# Shaping a minibinder for FabG

FabG, or 3-oxoacyl-[acyl-carrier-protein] reductase, is an enzyme of bacterial fatty acid synthesis. The site considered here is an exposed strand flanked by helices and loops.

Target sequence: MLAESISSLAPLVKELGARGIVVNTIAPCAIETDFGGGVVRDDSKTNAHIAGATALGRVGLPDDVGGAVAALLLEGTHWINGQRIEVSGGMML

Starting 85-residue minibinder: MYLKLKELADLLEKRGFKNIRIVIEISPDGIHIPVIGGKKKLSKKEKEEIKKIYKEYFKELEKEYGIKFKIDEKIFDSVFKYLLR

All structures and outcomes here are model predictions, untested by experiment. Each trial mutates the binder and is compared with the baseline, the best design so far.

## 1. What does Ile22Val/Leu83Ala do?

The pair is predicted to bind worse. In the binder's first strand, Val22 keeps its backbone hydrogen bonds but loses target Ile21. In the third helix, Ala83 loses target Leu74 and only grazes Ala70. Reduced packing may contribute, though neither mutation is isolated.

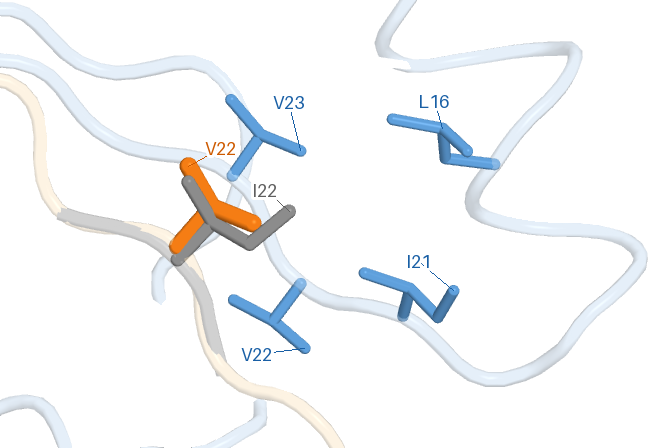
Ile22Val beside target Leu16, Ile21, Val22 and Val23, with the old side chain gray, the new orange and the target blue. Throughout, dashed lines are the polar contacts of just the one model drawn; the text goes by what most predictions agree on, which may be fewer bonds.

## 2. How does Leu5Ile/Lys74Arg fare?

It is predicted to be neutral. Ile5, in the first helix, still packs against target Leu12. Arg74, in the third, still meets target Pro62 and lies near the like-charged Arg41. Both swaps preserve the original chemistry.

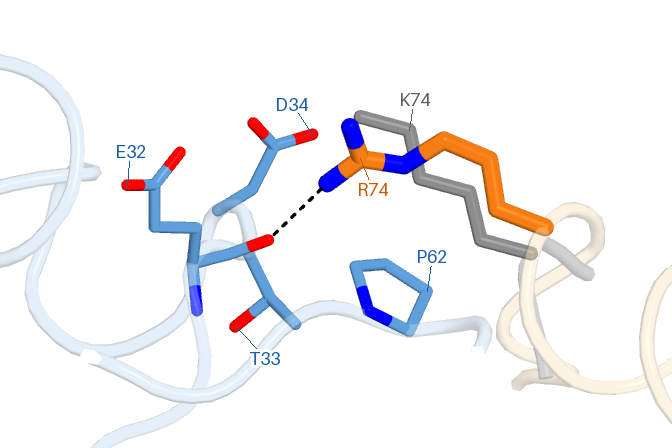
Lys74Arg with target Glu32, Thr33, Asp34 and Pro62.

## 3. What follows from Leu3Phe/Asp10Asn?

Predicted binding is about unchanged. Phe3, in the opening loop, trades target Ile6 for Leu2 and Glu4. In the first helix, Asn10 replaces a salt bridge to target Arg19 with a hydrogen bond, suggesting an uncharged polar partner can serve here.

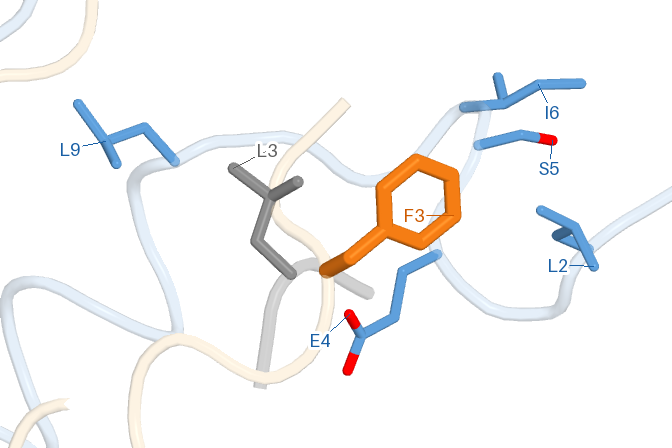
Leu3Phe with target Leu2, Glu4, Ser5, Ile6 and Leu9.

## 4. What about Ile22Phe/Ser78Asn?

The variant matches the baseline in silico. Phe22 keeps the strand pairing and additionally reaches target Leu16. Asn78, in the third helix, touches target Asp63 but loses serine's hydrogen bond. Either both changes matter little or they cancel.

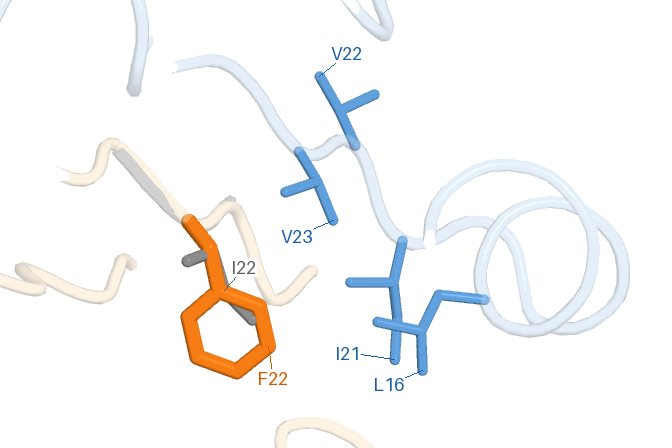
Ile22Phe with target Leu16, Ile21, Val22 and Val23.

## 5. How does Ile20Val/Arg21Leu compare?

It is less likely to bind, by the model. The pose shifts: Val20 moves from target Ile21 to Leu73 and His78. Leu21 loses arginine's salt bridge to target Glu75 and takes the backbone bonds to Val22 and Asn24 that binder residue 22 made, suggesting the strand has slipped out of register.

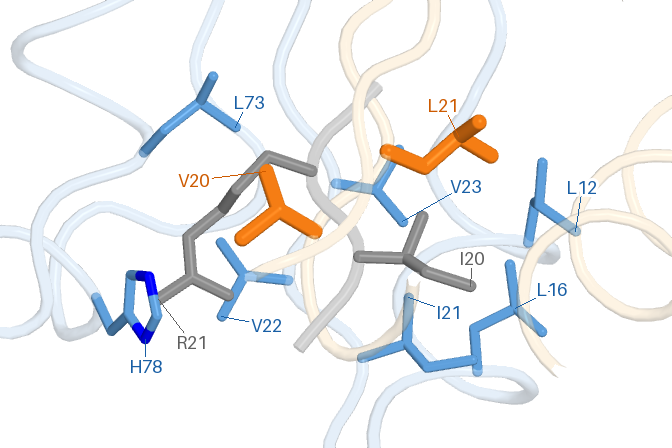
Ile20Val/Arg21Leu near target Ile21, Val22, Val23, Leu73 and His78, with the old binder overlaid on the new pose.

## 6. What is the effect of Lys39Tyr/Leu83His?

The predicted effect is neutral. Loop residue 39 lets go of target Glu75, and residue 83 of target Ala70 and Leu74. These contacts seem dispensable in this baseline, so lost packing at 83 may not explain trial 1.

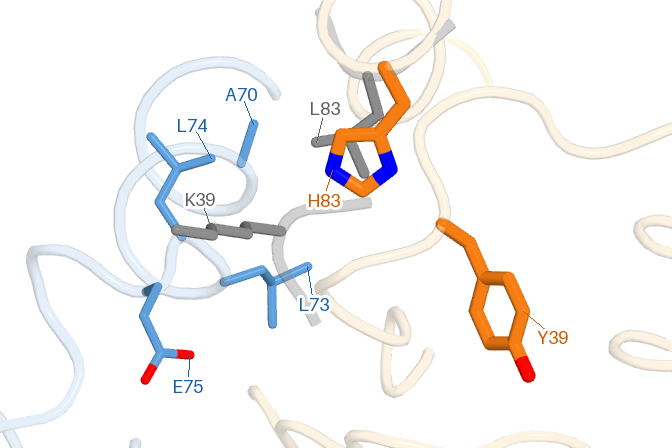
Lys39Tyr/Leu83His with target Ala70, Leu73, Leu74 and Glu75.

## 7. Where does Tyr2Trp/Leu5Asn lead?

This variant underperforms in silico. Trp2, in the opening loop, adds target Leu9 to its Leu12 contact, while binder Leu3 loses target Ile6. Asn5 still touches target Leu12, but a polar amide probably suits that greasy surface less than leucine or isoleucine.

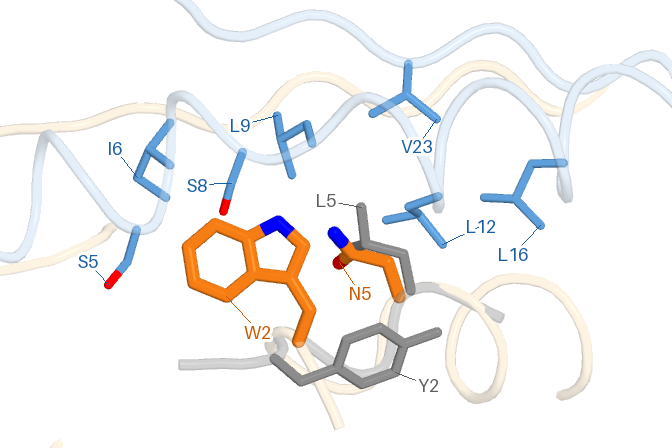
Tyr2Trp/Leu5Asn near target Ile6, Leu9, Leu12 and Leu16.

## 8. What does Ile31Trp/Gly38Leu change?

The change is predicted to be deleterious. Loop residue 31 loses its packing on target Leu2 and Ile6, perhaps because tryptophan fits poorly. In the second strand, glycine's faint contact with target Leu73 and Leu74 also disappears.

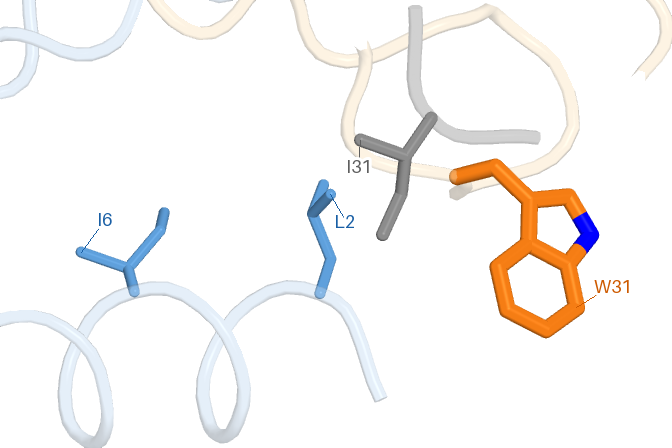
Ile31Trp with target Leu2 and Ile6.

## 9. How does the model judge Lys6Thr/Glu25Asp?

The variant is about as likely to bind, by the model. Thr6 removes a positive charge from the first helix near target Arg19 but only brushes the target. Asp25, in the first strand, keeps glutamate's packing on target Ile26 and Pro28.

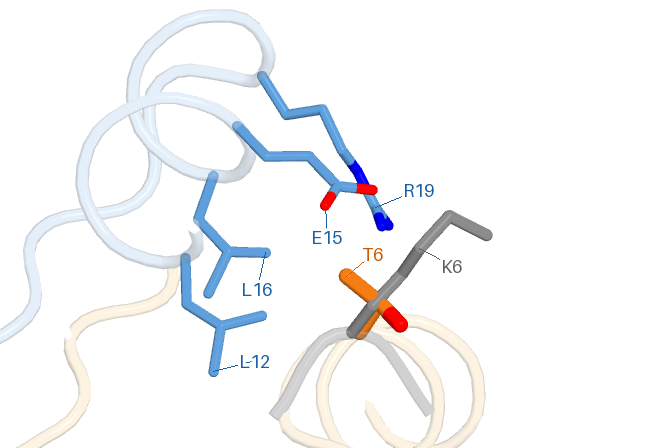
Lys6Thr with target Leu12, Glu15, Leu16 and Arg19.

## 10. What comes of Met1His/Ser78Tyr?

Binding is predicted to be worse. The terminal His1 loses contact with target Leu2 and Ser5. Tyr78 gives up the hydrogen bond to target Asp63 and merely skims Gly66. Asparagine lost that bond without a net penalty, so tyrosine's bulk or the detached terminus seems a likelier cause.

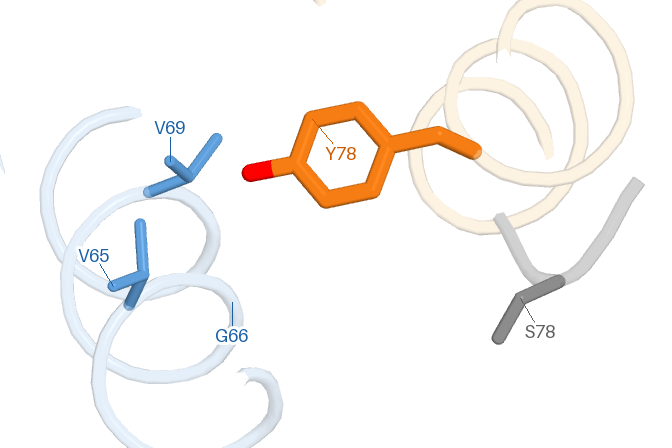
Ser78Tyr near target Val65, Gly66 and Val69, with the old binder overlaid on the new pose.

## 11. What happens with Glu13Arg/Ile36Asn?

It is far less likely to bind, by the model, which finds no reliable placement. Glu13, in the first helix, formed a salt bridge with target Arg19, which arginine would repel. Ile36, in the second strand, lay against target Leu73, a poor partner for asparagine. Either could be responsible.

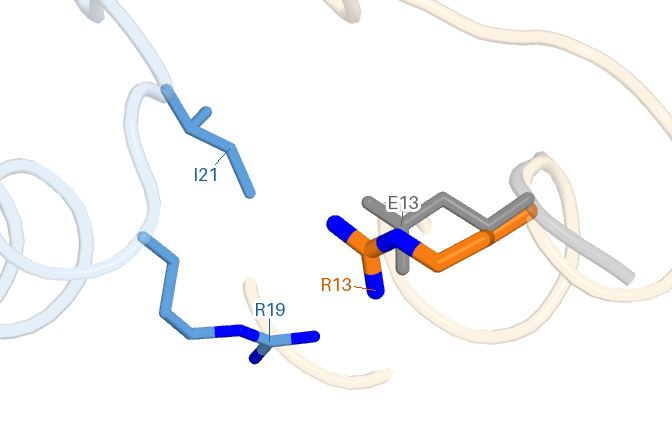
Glu13Arg with target Arg19 and Ile21.

## 12. What does Lys39Asp/Tyr82Arg do?

It outperforms the baseline in silico and is carried forward. Arg82, in the third helix, retains tyrosine's packing on target Gly66, Gly67 and Ala70 and adds a salt bridge to Asp63. Asp39 has only a glancing contact with target Glu75. The bridge is a plausible explanation, though the mutations are not separated.

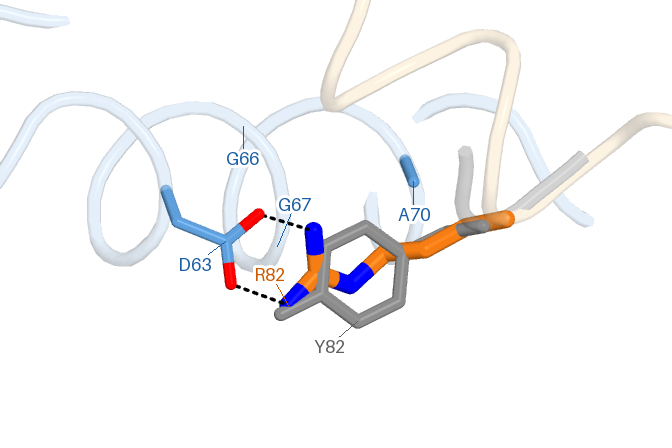
Tyr82Arg with target Asp63, Gly66, Gly67 and Ala70.

## 13. How does Arg21Gln/Pro28Ser fare?

It is predicted to bind worse. Gln21 hydrogen-bonds to target Asn24 and the Leu72 backbone, but loses arginine's reach to Leu74, Glu75 and His78. Loop residue Ser28 loses proline's packing on target Phe35. The new hydrogen bonds apparently do not compensate.

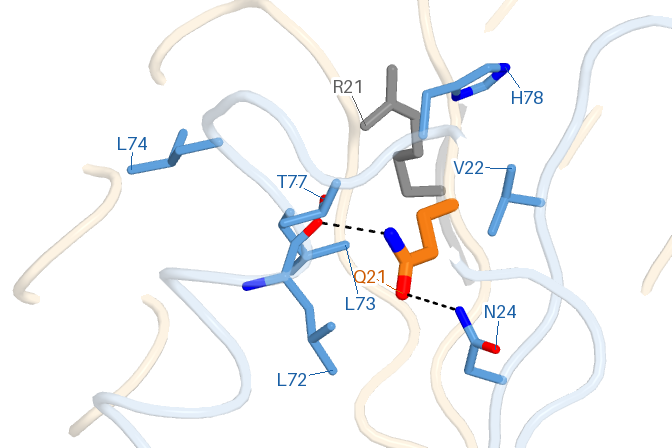
Arg21Gln near target Val22, Asn24, Leu72, Leu73, Leu74 and His78.

## 14. What about Tyr2Leu/Val23Leu?

The pair underperforms in silico. Leu2 still meets target Leu12. In the first strand, Leu23 keeps target Val69, Leu72 and Leu73 but exchanges Ile26 for Asn24, while binder Ile36 loses target Leu73. Compact, strand-favoring valine may fit this hydrophobic patch better.

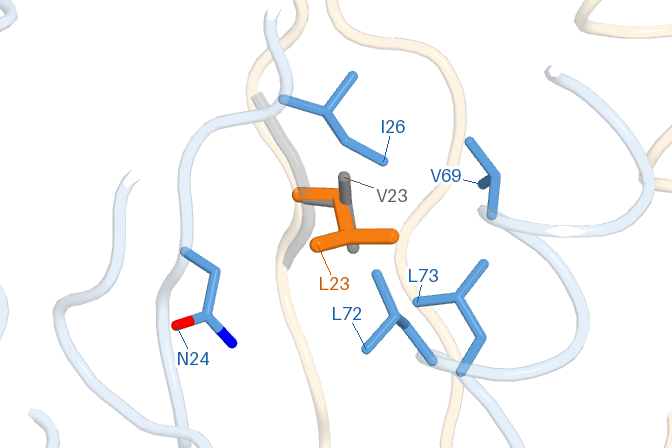
Val23Leu with target Asn24, Ile26, Val69, Leu72 and Leu73.

## 15. What follows from Ala9Asp/Leu83Lys?

The predicted effect is strongly deleterious, and no dependable pose emerges. Ala9, in the first helix, lightly touched target Leu16, Arg19 and Ile21, while Leu83 rested on target Leu74. Both mutations bring charge to largely nonpolar surroundings. Since histidine was tolerated at 83, burying Asp9 is the stronger suspect.

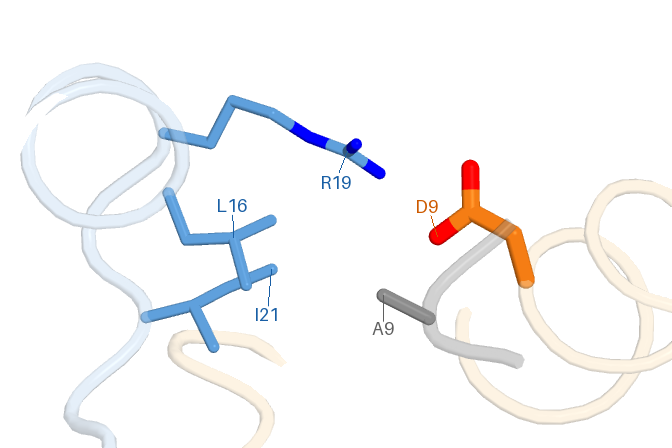
Ala9Asp near target Leu16, Arg19 and Ile21, with the variant overlaid on the earlier pose.

## 16. How does Val35Tyr/Gly38Arg compare?

This pair is predicted to be beneficial and becomes the baseline. In the second strand, Tyr35 reaches target Val69, where valine had no stable contact, while Arg38 only grazes target Leu73 and Leu74. Binder Asp39 gains a backbone hydrogen bond with target Glu75, and binder Leu83 gains target Leu73. Binder residues 22, 34 and 36 lose some packing, so the benefit may reflect an overall rearrangement.

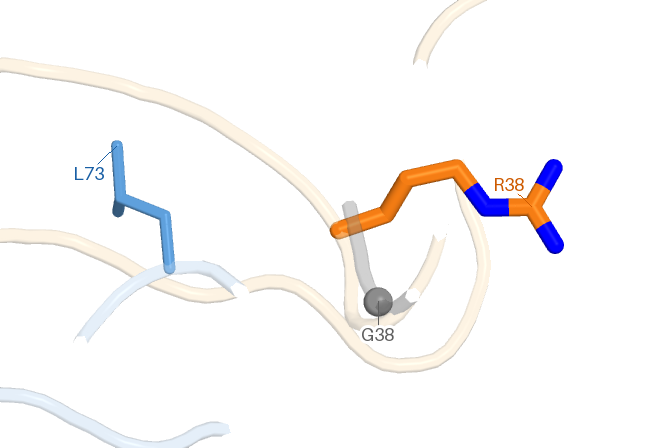
Gly38Arg with target Leu73.

## 17. What is the effect of Leu5Arg/Pro28Thr?

It is predicted to bind much worse. Arg5 still touches target Leu12 and Thr28 still touches target Phe35, so the contacts say little about so large a drop. Charge against a hydrophobic surface, or a loop loosened without proline, could be the cause.

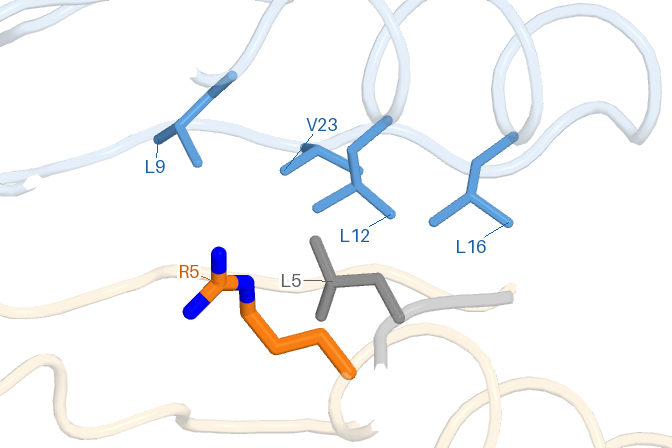
Leu5Arg with target Leu9, Leu12, Leu16 and Val23.

## 18. Where does Gly37His/Asp39Asn lead?

The variant underperforms badly in silico. His37, in the second strand, loses glycine's slight contact with target Leu73. Asn39 loses the backbone bond to target Glu75, despite shedding a like charge, and binder Leu83 leaves target Ala70 and Leu73. Histidine may need room that this position lacks.

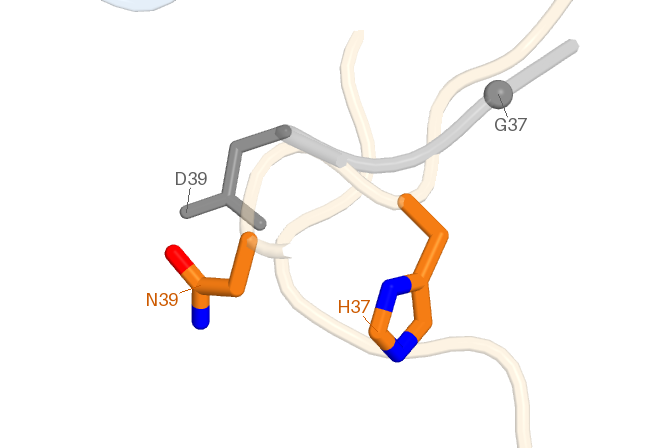
Gly37His/Asp39Asn, with the old binder overlaid on the new pose and no target residue near enough to draw.

## 19. What does Lys40Ile/Val79Ala change?

The design becomes less likely to bind, by the model. Loop residue 40 still just brushes target Leu74, and Ala79, in the third helix, still meets target Gly66 and Val69. Alanine may fill that space less well, but the contacts leave the cause unclear.

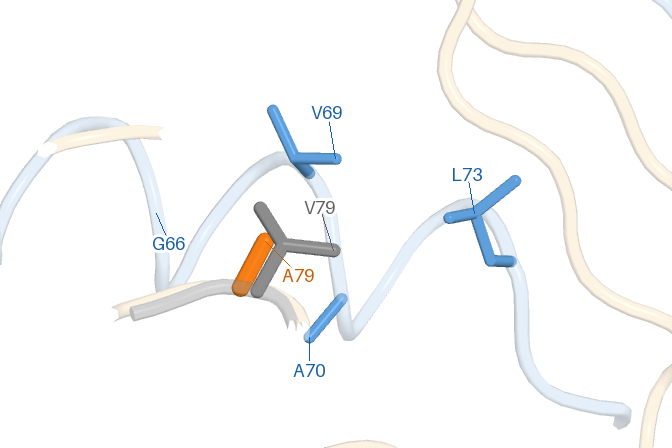
Val79Ala with target Gly66, Val69, Ala70 and Leu73.

## Which design comes out on top?

The best design carries Val35Tyr/Gly38Arg/Lys39Asp/Tyr82Arg, from trials 12 and 16. It is predicted to bind far better than the start, with a confidently modelled interface.

Final sequence: MYLKLKELADLLEKRGFKNIRIVIEISPDGIHIPYIGRDKKLSKKEKEEIKKIYKEYFKELEKEYGIKFKIDEKIFDSVFKRLLR

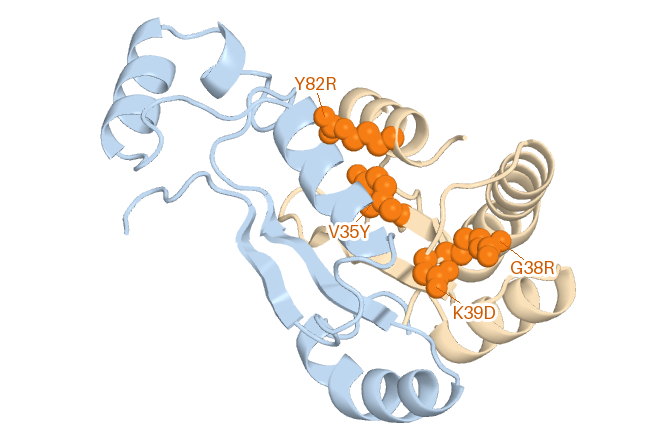
The final complex, with the target pale blue, the binder pale orange and the changed side chains as orange spheres.

## What does this target want from a binder?

The predictions favor a strand, binder residues 20 to 26, paired through its backbone with target Val22, Asn24 and Ile26. They favor keeping Arg21, compact Val23 and Pro28, and a sizeable hydrophobic residue at 22.

On one flank, they favor leucine or isoleucine at binder position 5 against target Leu12, a small nonpolar residue at 9, and Glu13 plus an acidic or polar residue at 10 facing target Arg19. On the other, they favor binder Tyr35 and Val79 against target Val69, Arg82 bridging to target Asp63, and Arg38 with Asp39, whose backbone meets target Glu75.

Because every trial changes two residues, these preferences are inferences. The predictions argue against polar or charged side chains at binder position 5, charge at 9, a positive charge at 13, bulky rings at 31, 37 or 78, and changes that shift the strand's register.